Designing a nanobody against a DUF1871 protein

The site on this DUF1871 domain-containing protein from Sphingomonadaceae mixes methionines and tyrosines with acidic and basic side chains on a largely helical surface. A binder has to cover the nonpolar groups while leaving the neighbouring charges either paired or in water.

Target sequence, possibly one domain of the protein: MSEDTSLQMVRIVLHWAWDPIGVRGVEEAADEYDMYAPQVLKMLKANTPAEQIAGYLTSVVRDRMELPVQPDRDNDVSRMLQQLIVTSQ

Starting nanobody: EVQVVESGGGLVQPGGSLRLSCAASGFTFDDDDYDIAWYRQAPGNQHERVAIIMSNGRARYRDSVKGRFTISRDNAKNTGYLQMNSLKSEDTAVYYCATERFDIENGGELIAYWGQGTQVTVSS

Here is the predicted structure of the unmutated complex.
């Protein structure tokens, strides 16, 4: 599987499905979450359990974005990521 | 233990430049995936992150410094840099370097090691 394709899929999920700041459709913020995609892809390639991927996403919301956490969203997004990347590999 | 030491601060006139360095030592090397971030704090204000560079070289900047500041890193030397150009009086602050990583196996906790800070003063 192309790493560039997998990375782009992660970026799409983070922007459209995760989006803790609420920047969907804001052109100047389209890359807002791109800096987190490589770590997510690394965890997916390592078969990291979904709850650990969700923990990372939740910690990013809390510590990098300084927003209230929403664990149910982060769990849902983590399972979605696993289905998309595992399916394409 | 990990130690982080900033250097390069000082007094500069508006429009001037400074280059800050962030030297890290004492790493155990059991985790290569850490980020280098620069924060600043002016008197009476909260800390704000001005720039961050990931282990893979991706960088993000606070809007107020985009185009003026450039963050970089030299992984072989465990050193990060912040090139500050076109400095303004509003950039006056103590600048702190932090090394940051998320502990994936322990609930994703952010682990950060901070320096003691270096003063940057922009004054005519």
């Amino acid at each position: 599987m192309s790493e560039d394709t997998s990375l782009q899929m992660v970026r799409i999920v983070l922007h459209w499905a995760w989006d803790p700041i609420g920047v969907r459709g804001v052109e100047e913020a389209a890359d807002e979450y791109d800096m987190y995609a490589p770590q997510v892809l690394k965890m997916l390639k390592a078969n990291t359990p979904a709850e650990q991927i969700a923990g990372y996403l939740t910690s990013v919301v809390r510590d990098r974005m300084e927003l209230p956490v929403q664990p149910d969203r982060d769990n849902d997004v983590s399972r979605m990521l696993q289905q998309l990347i595992v399916t394409s590999q | 233990e990990v130690q982080v030491v900033e250097s390069g601060g000082g007094l500069v006139q508006p429009g001037g430049s400074l280059r800050l360095s962030c030297a890290a030592s004492g790493f155990t090397f059991d985790d290569d995936d850490y980020d280098i971030a620069w924060y600043r704090q002016a008197p009476g204000n909260q800390h704000e992150r001005v720039a961050i560079i990931m282990s893979n070289g991706r960088a993000r900047y606070r809007d107020s410094v985009k185009g003026r500041f450039t963050i970089s890193r030299d992984n072989a030397k465990n050193t990060g840099y912040l090139q500050m150009n076109s400095l303004k009086s509003e950039d006056t602050a103590v600048y702190y370097c932090a090394t940051e990583r998320f502990d994936i196996e322990n609930g994703g906790e952010l682990i950060a090691y901070w320096g003691q800070g270096t003063q940057v003063t922009v004054s005519s």

All structures and binding effects described here were computed, not measured. Numbering is sequential along each chain, with no antibody scheme.

At the start, the binder's D35, E100 and I52 surrounded target R64. CDR2 lay against target D31, E32 and M35, while CDR3 reached target M43 and the stretch from Y56 to R64. A script chose the changes, applying each set to the running best.

The first variant combined F102R and G107V, and it ranked lower than the start. Binder F102 had rested against target Y56, S59, V60 and R64, while binder G107 had grazed target G55 and S59. The variant had no reliable pose. Replacing a ring with a positive charge beside target R64 was a plausible cause, although the valine may also have contributed.

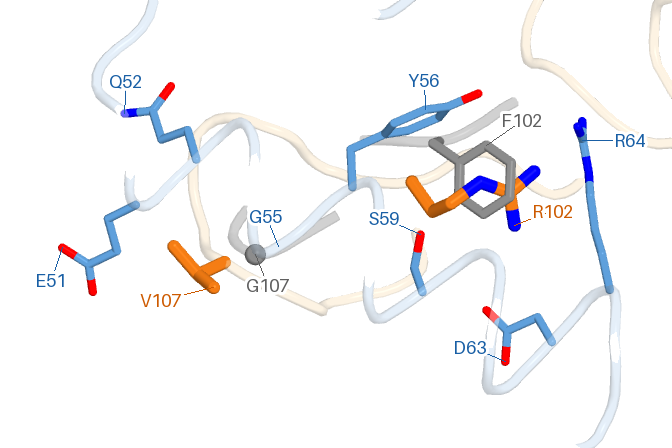
F102R and G107V near target G55, Y56, S59 and R64, with old side chains gray, new ones orange and target residues blue. Only one of the repeated predictions is pictured each time, with dashes for its possible hydrogen bonds; the text follows the consensus of the predictions, so the two can differ.

M54F with S55Y, both in CDR2, produced a large predicted gain. The binder's methionine had touched only target M35, whereas phenylalanine reached R64 too. The serine had lacked a steady partner, and tyrosine hydrogen-bonded to the backbone of target M35. Binder R58 also gained contacts with target D31, and binder E100 packed against target R64. The two rings probably filled out the interface, though their shares could not be separated. This became the running best.

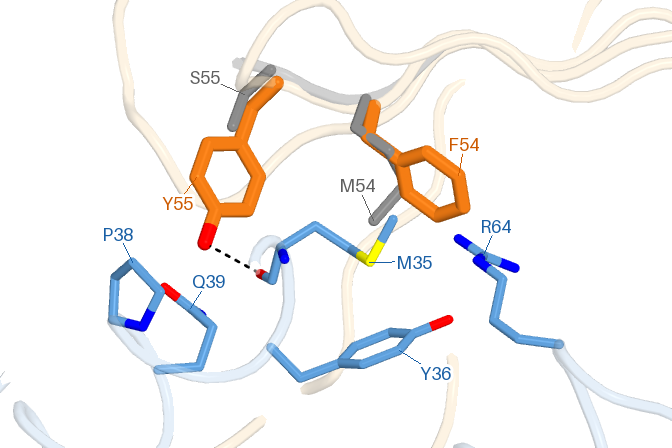
M54F and S55Y near target M35, Y36 and R64, with the old binder laid onto the new pose.

Y55V and F102K together scored far below that design. Binder Y55 had supplied the hydrogen bond to target M35, and binder F102 had covered the patch around target V60. No dependable placement emerged. Valine has no hydroxyl to offer, and lysine would bring like charge toward target R64, so either could have hurt.

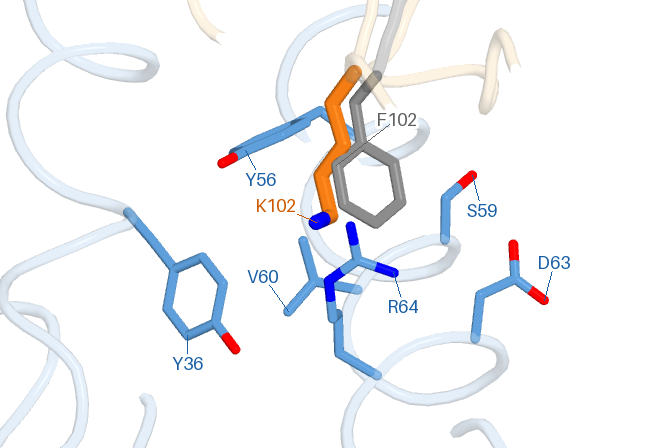
F102K near target Y56, V60 and R64, with the variant laid onto the earlier pose.

For R58I with L110Y, the predicted effect was strongly negative. Binder R58 had formed salt bridges with target D31 and E32, and binder L110 had leaned on target D63. Isoleucine cannot pair with those acids, and tyrosine may have been too bulky, but the new pose was too uncertain to check either idea.

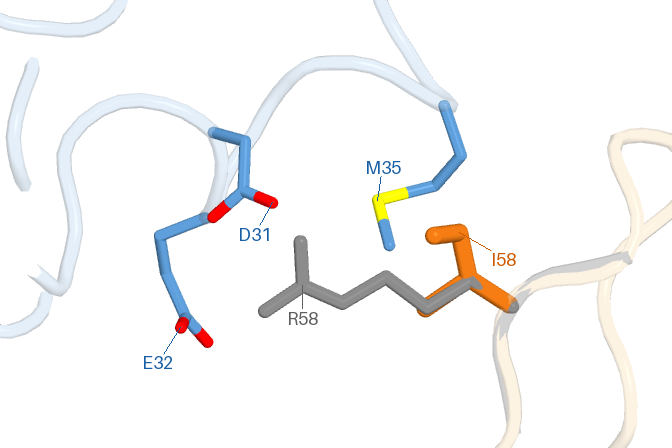
R58I near target D31, E32 and M35, superimposed on the earlier pose.

With D33N and F102M, the modelled interaction got much weaker. Binder D33, paired with target K42 at the start, only brushed target Q39 in the running best, while binder F102 was extensively packed. I suspected that flexible methionine replaced the flat ring poorly, but the variant had no trustworthy pose and neither change was tested alone.

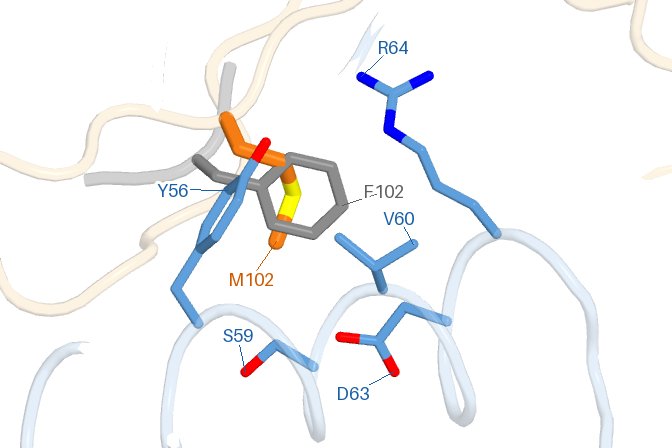
F102M among target Y56, S59, V60, D63 and R64.

N56D with E105W scored above the running best. In the binder, E105 had made no lasting contact, whereas tryptophan lay against target K42, M43 and A46. Binder position 56 eased away from target M35, and binder R58 traded its hydrogen bond and packing at target D31 for a salt bridge to D34, near the like charge of target R11. The added nonpolar contact seemed the likeliest benefit, though it was not isolated. Both changes were carried forward.

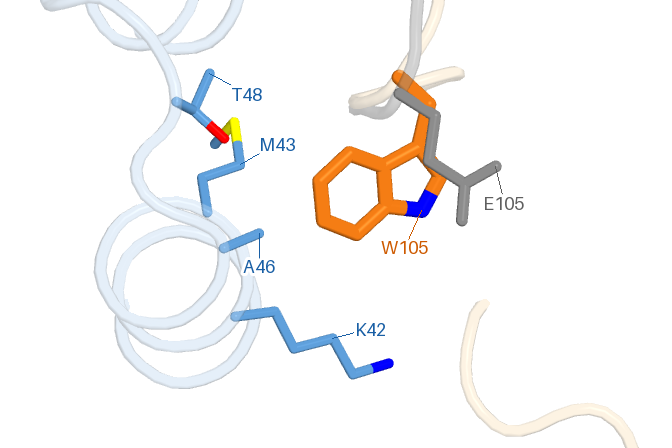
E105W beside target K42, M43, A46 and T48.

Pairing D56T with R60D gave a large predicted loss. Binder D56 had only skimmed target M35, but binder R60 had held a salt bridge with target E32. The variant could not be placed with confidence. Charge reversal would set one acid against another, a reasonable explanation that did not rule out a cost from threonine.

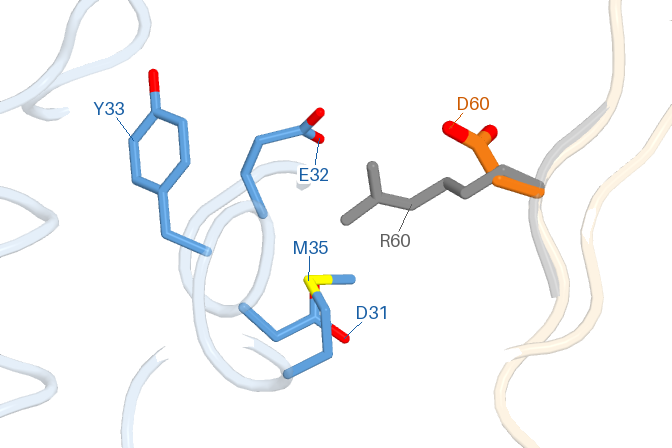
R60D near target D31, E32 and M35, overlaid on the earlier pose.

The variant carrying R60K and G107T ranked about level with the running best. Lysine kept the salt bridge to target E32, hydrogen-bonded to its backbone and touched target M35. Threonine lost the glycine's light contacts, and small gains and losses appeared elsewhere. Either positive side chain apparently served at binder position 60, but the pair was not kept.

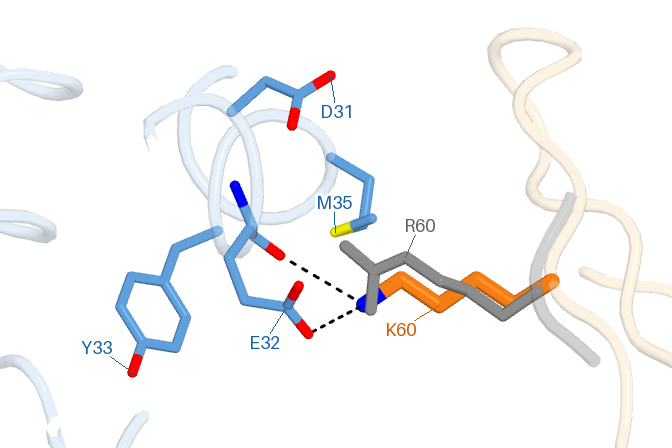
R60K beside target D31, E32, Y33 and M35.

When R60K came with F102Y, the design ranked far lower. Lysine again paired with target E32, and tyrosine met the same target residues as phenylalanine had, but binder Y55 lost its hydrogen bond to target M35. Since lysine had been tolerated in the previous pairing, suspicion fell on the added hydroxyl, which can be costly to bury. The local contacts did not explain so large a drop.

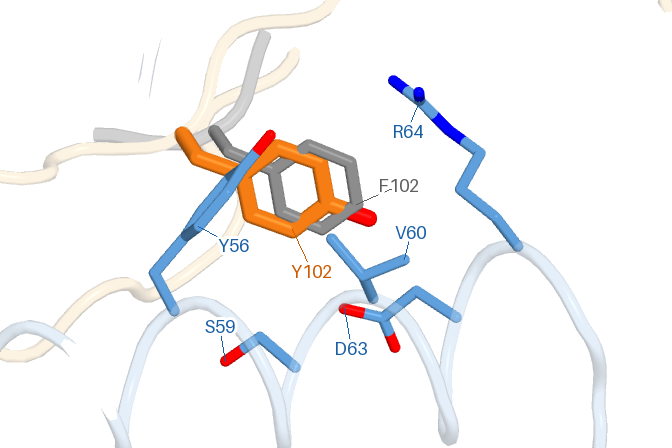
F102Y among target Y56, S59, V60, D63 and R64.

Y55H plus R60Y made the modelled interaction much weaker. The old residues had provided the hydrogen bond to target M35 and the salt bridge to target E32, and no convincing pose remained. Histidine may have been too short for the former, while tyrosine lacks the charge for the latter.

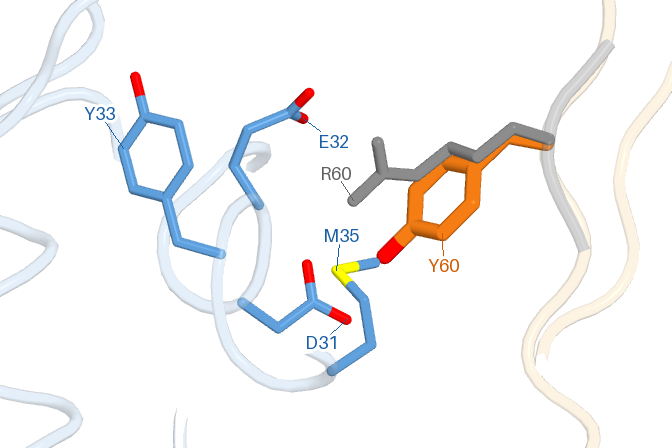
R60Y near target D31, E32 and M35, with the variant placed on the earlier pose.

F54Q and D56V scored far below the running best. Binder F54 had spanned target M35, Y36 and R64, with binder D56 at the fringe of target M35. The new contacts could not be assigned, but polar glutamine would probably cover that surface less well than a ring, and valine might have strained the loop.

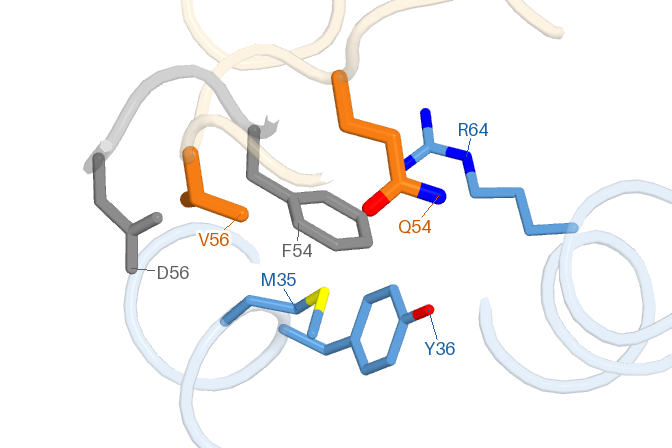
F54Q and D56V near target M35, Y36 and R64.

The predicted effect of I104L with G107N was roughly neutral. Leucine packed against target Q39, K42, M43 and Y56 just as isoleucine had, and asparagine, like glycine, made only glancing contacts. This suggested that either aliphatic shape fitted at binder position 104. The running best stayed unchanged.

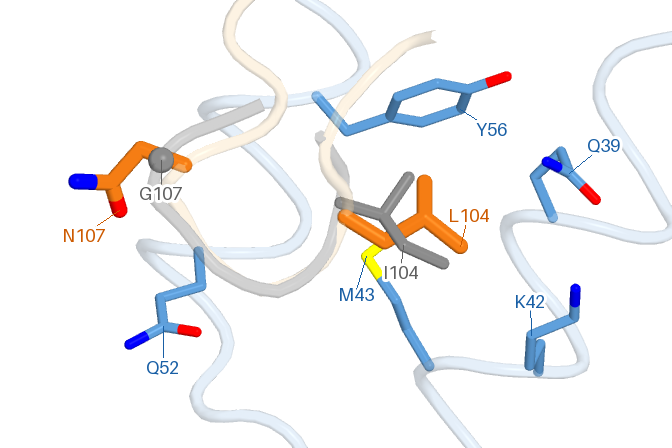
I104L and G107N near target Q39, K42, M43, Q52 and Y56.

Combining F54E with I104W led to a large predicted loss. Both original side chains had been well packed, around target M35 and M43 respectively, and the variant found no reliable placement. Glutamate might in principle pair with target R64, but it would put charge against target M35 and Y36. Tryptophan may also have overfilled the isoleucine's space.

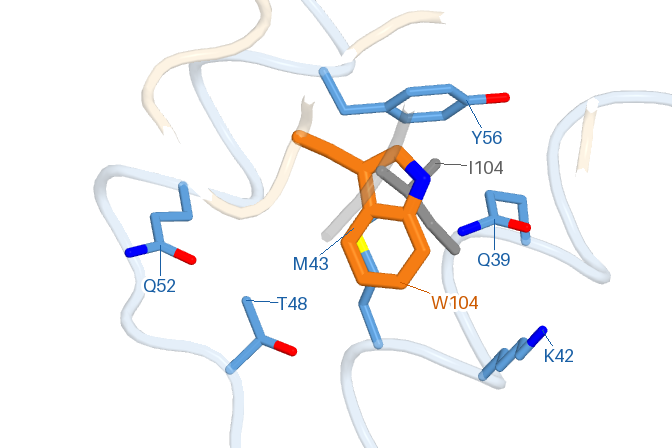
I104W among target Q39, K42, M43 and Y56.

G107R and G108S, neighbours in CDR3, ranked far lower as a pair. The backbone of binder G108 had hydrogen-bonded to target S59, whereas serine only grazed target Q52, G55 and Y56, and arginine found no steady partner. The pose shifted, and binder Y55 lost its hydrogen bond. The loop may have needed glycine's small size or backbone freedom at 108, although arginine could have shared the blame.

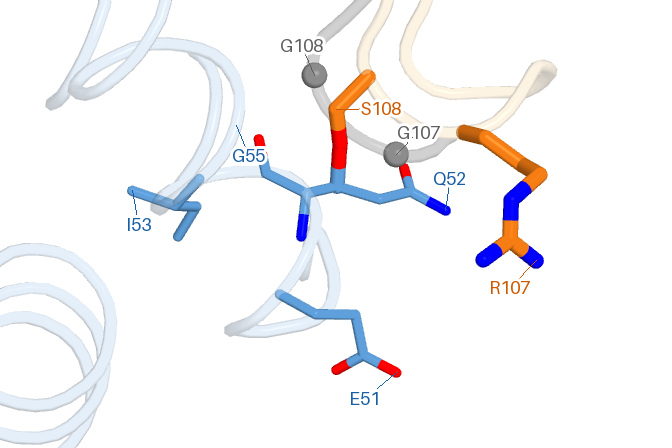
G107R and G108S near target E51, Q52, I53 and G55, with the old binder laid onto the new pose.

D56V with E100D had a strongly negative predicted effect. Binder D56 had made little contact, while binder E100 had formed a salt bridge with target R64. Aspartate keeps the charge but is one methylene shorter, so it may have fallen short. With no dependable pose, that could not be distinguished from an effect of valine.

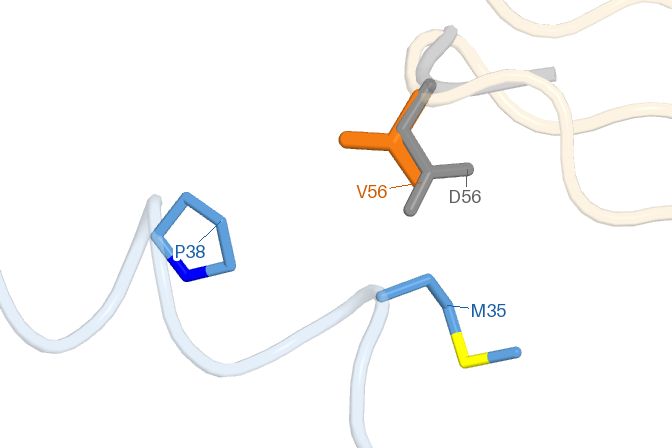
D56V near target M35 and P38, superimposed on the earlier pose.

D35E and D56T together scored far below the running best. Binder D35 had been the other salt-bridge partner of target R64, and a longer acid may have fitted poorly, though the new pose was unresolved. Every variant with threonine or valine at binder position 56 had fared badly, so branching near the backbone might have mattered despite that position's slight contact. Each had also carried a second change.

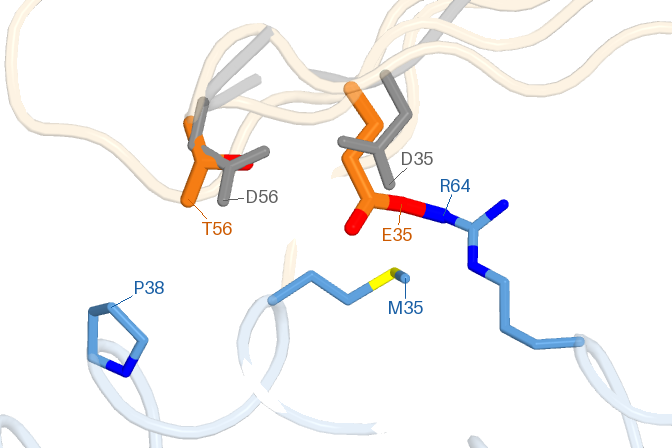
D35E and D56T near target M35, P38 and R64.

The best design overall carried M54F, S55Y, N56D and E105W. It ranked far higher than the start, and its interface was predicted with moderate confidence.

Final nanobody: EVQVVESGGGLVQPGGSLRLSCAASGFTFDDDDYDIAWYRQAPGNQHERVAIIFYDGRARYRDSVKGRFTISRDNAKNTGYLQMNSLKSEDTAVYYCATERFDIWNGGELIAYWGQGTQVTVSS

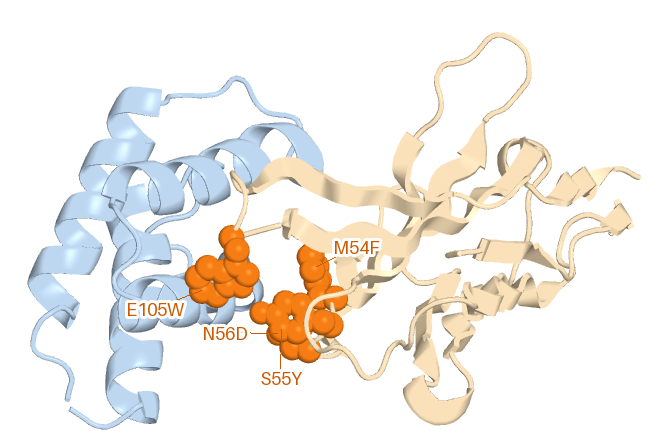
The whole final complex, with the target pale blue, the binder pale orange and side chains that differ from the start as orange spheres.

Taken together, the predictions favored a binder that spread rings and aliphatic groups across the target's helices. In CDR2, that meant phenylalanine at 54 over target M35, Y36 and R64, and tyrosine at 55 reaching the backbone of target M35. In CDR3, it meant phenylalanine at 102 against target Y56 and V60, isoleucine or leucine at 104 on target M43, and tryptophan at 105 extending to target A46. Around these, the favored binder matched charges, with D35 and E100 at target R64, R58 near target D34, and arginine or lysine at 60 for target E32. It also kept G108 for the backbone hydrogen bond to target S59.

Because changes always came in pairs, these individual preferences remained inferences. The predictions argued against charged or polar replacements for the binder's phenylalanines at 54 and 102, and even against methionine or tyrosine at 102. They also disfavored variants that removed the positive charge at binder position 58 or 60, altered the length of the acids at 35 or 100, or put threonine or valine at 56, tryptophan at 104 or serine at 108.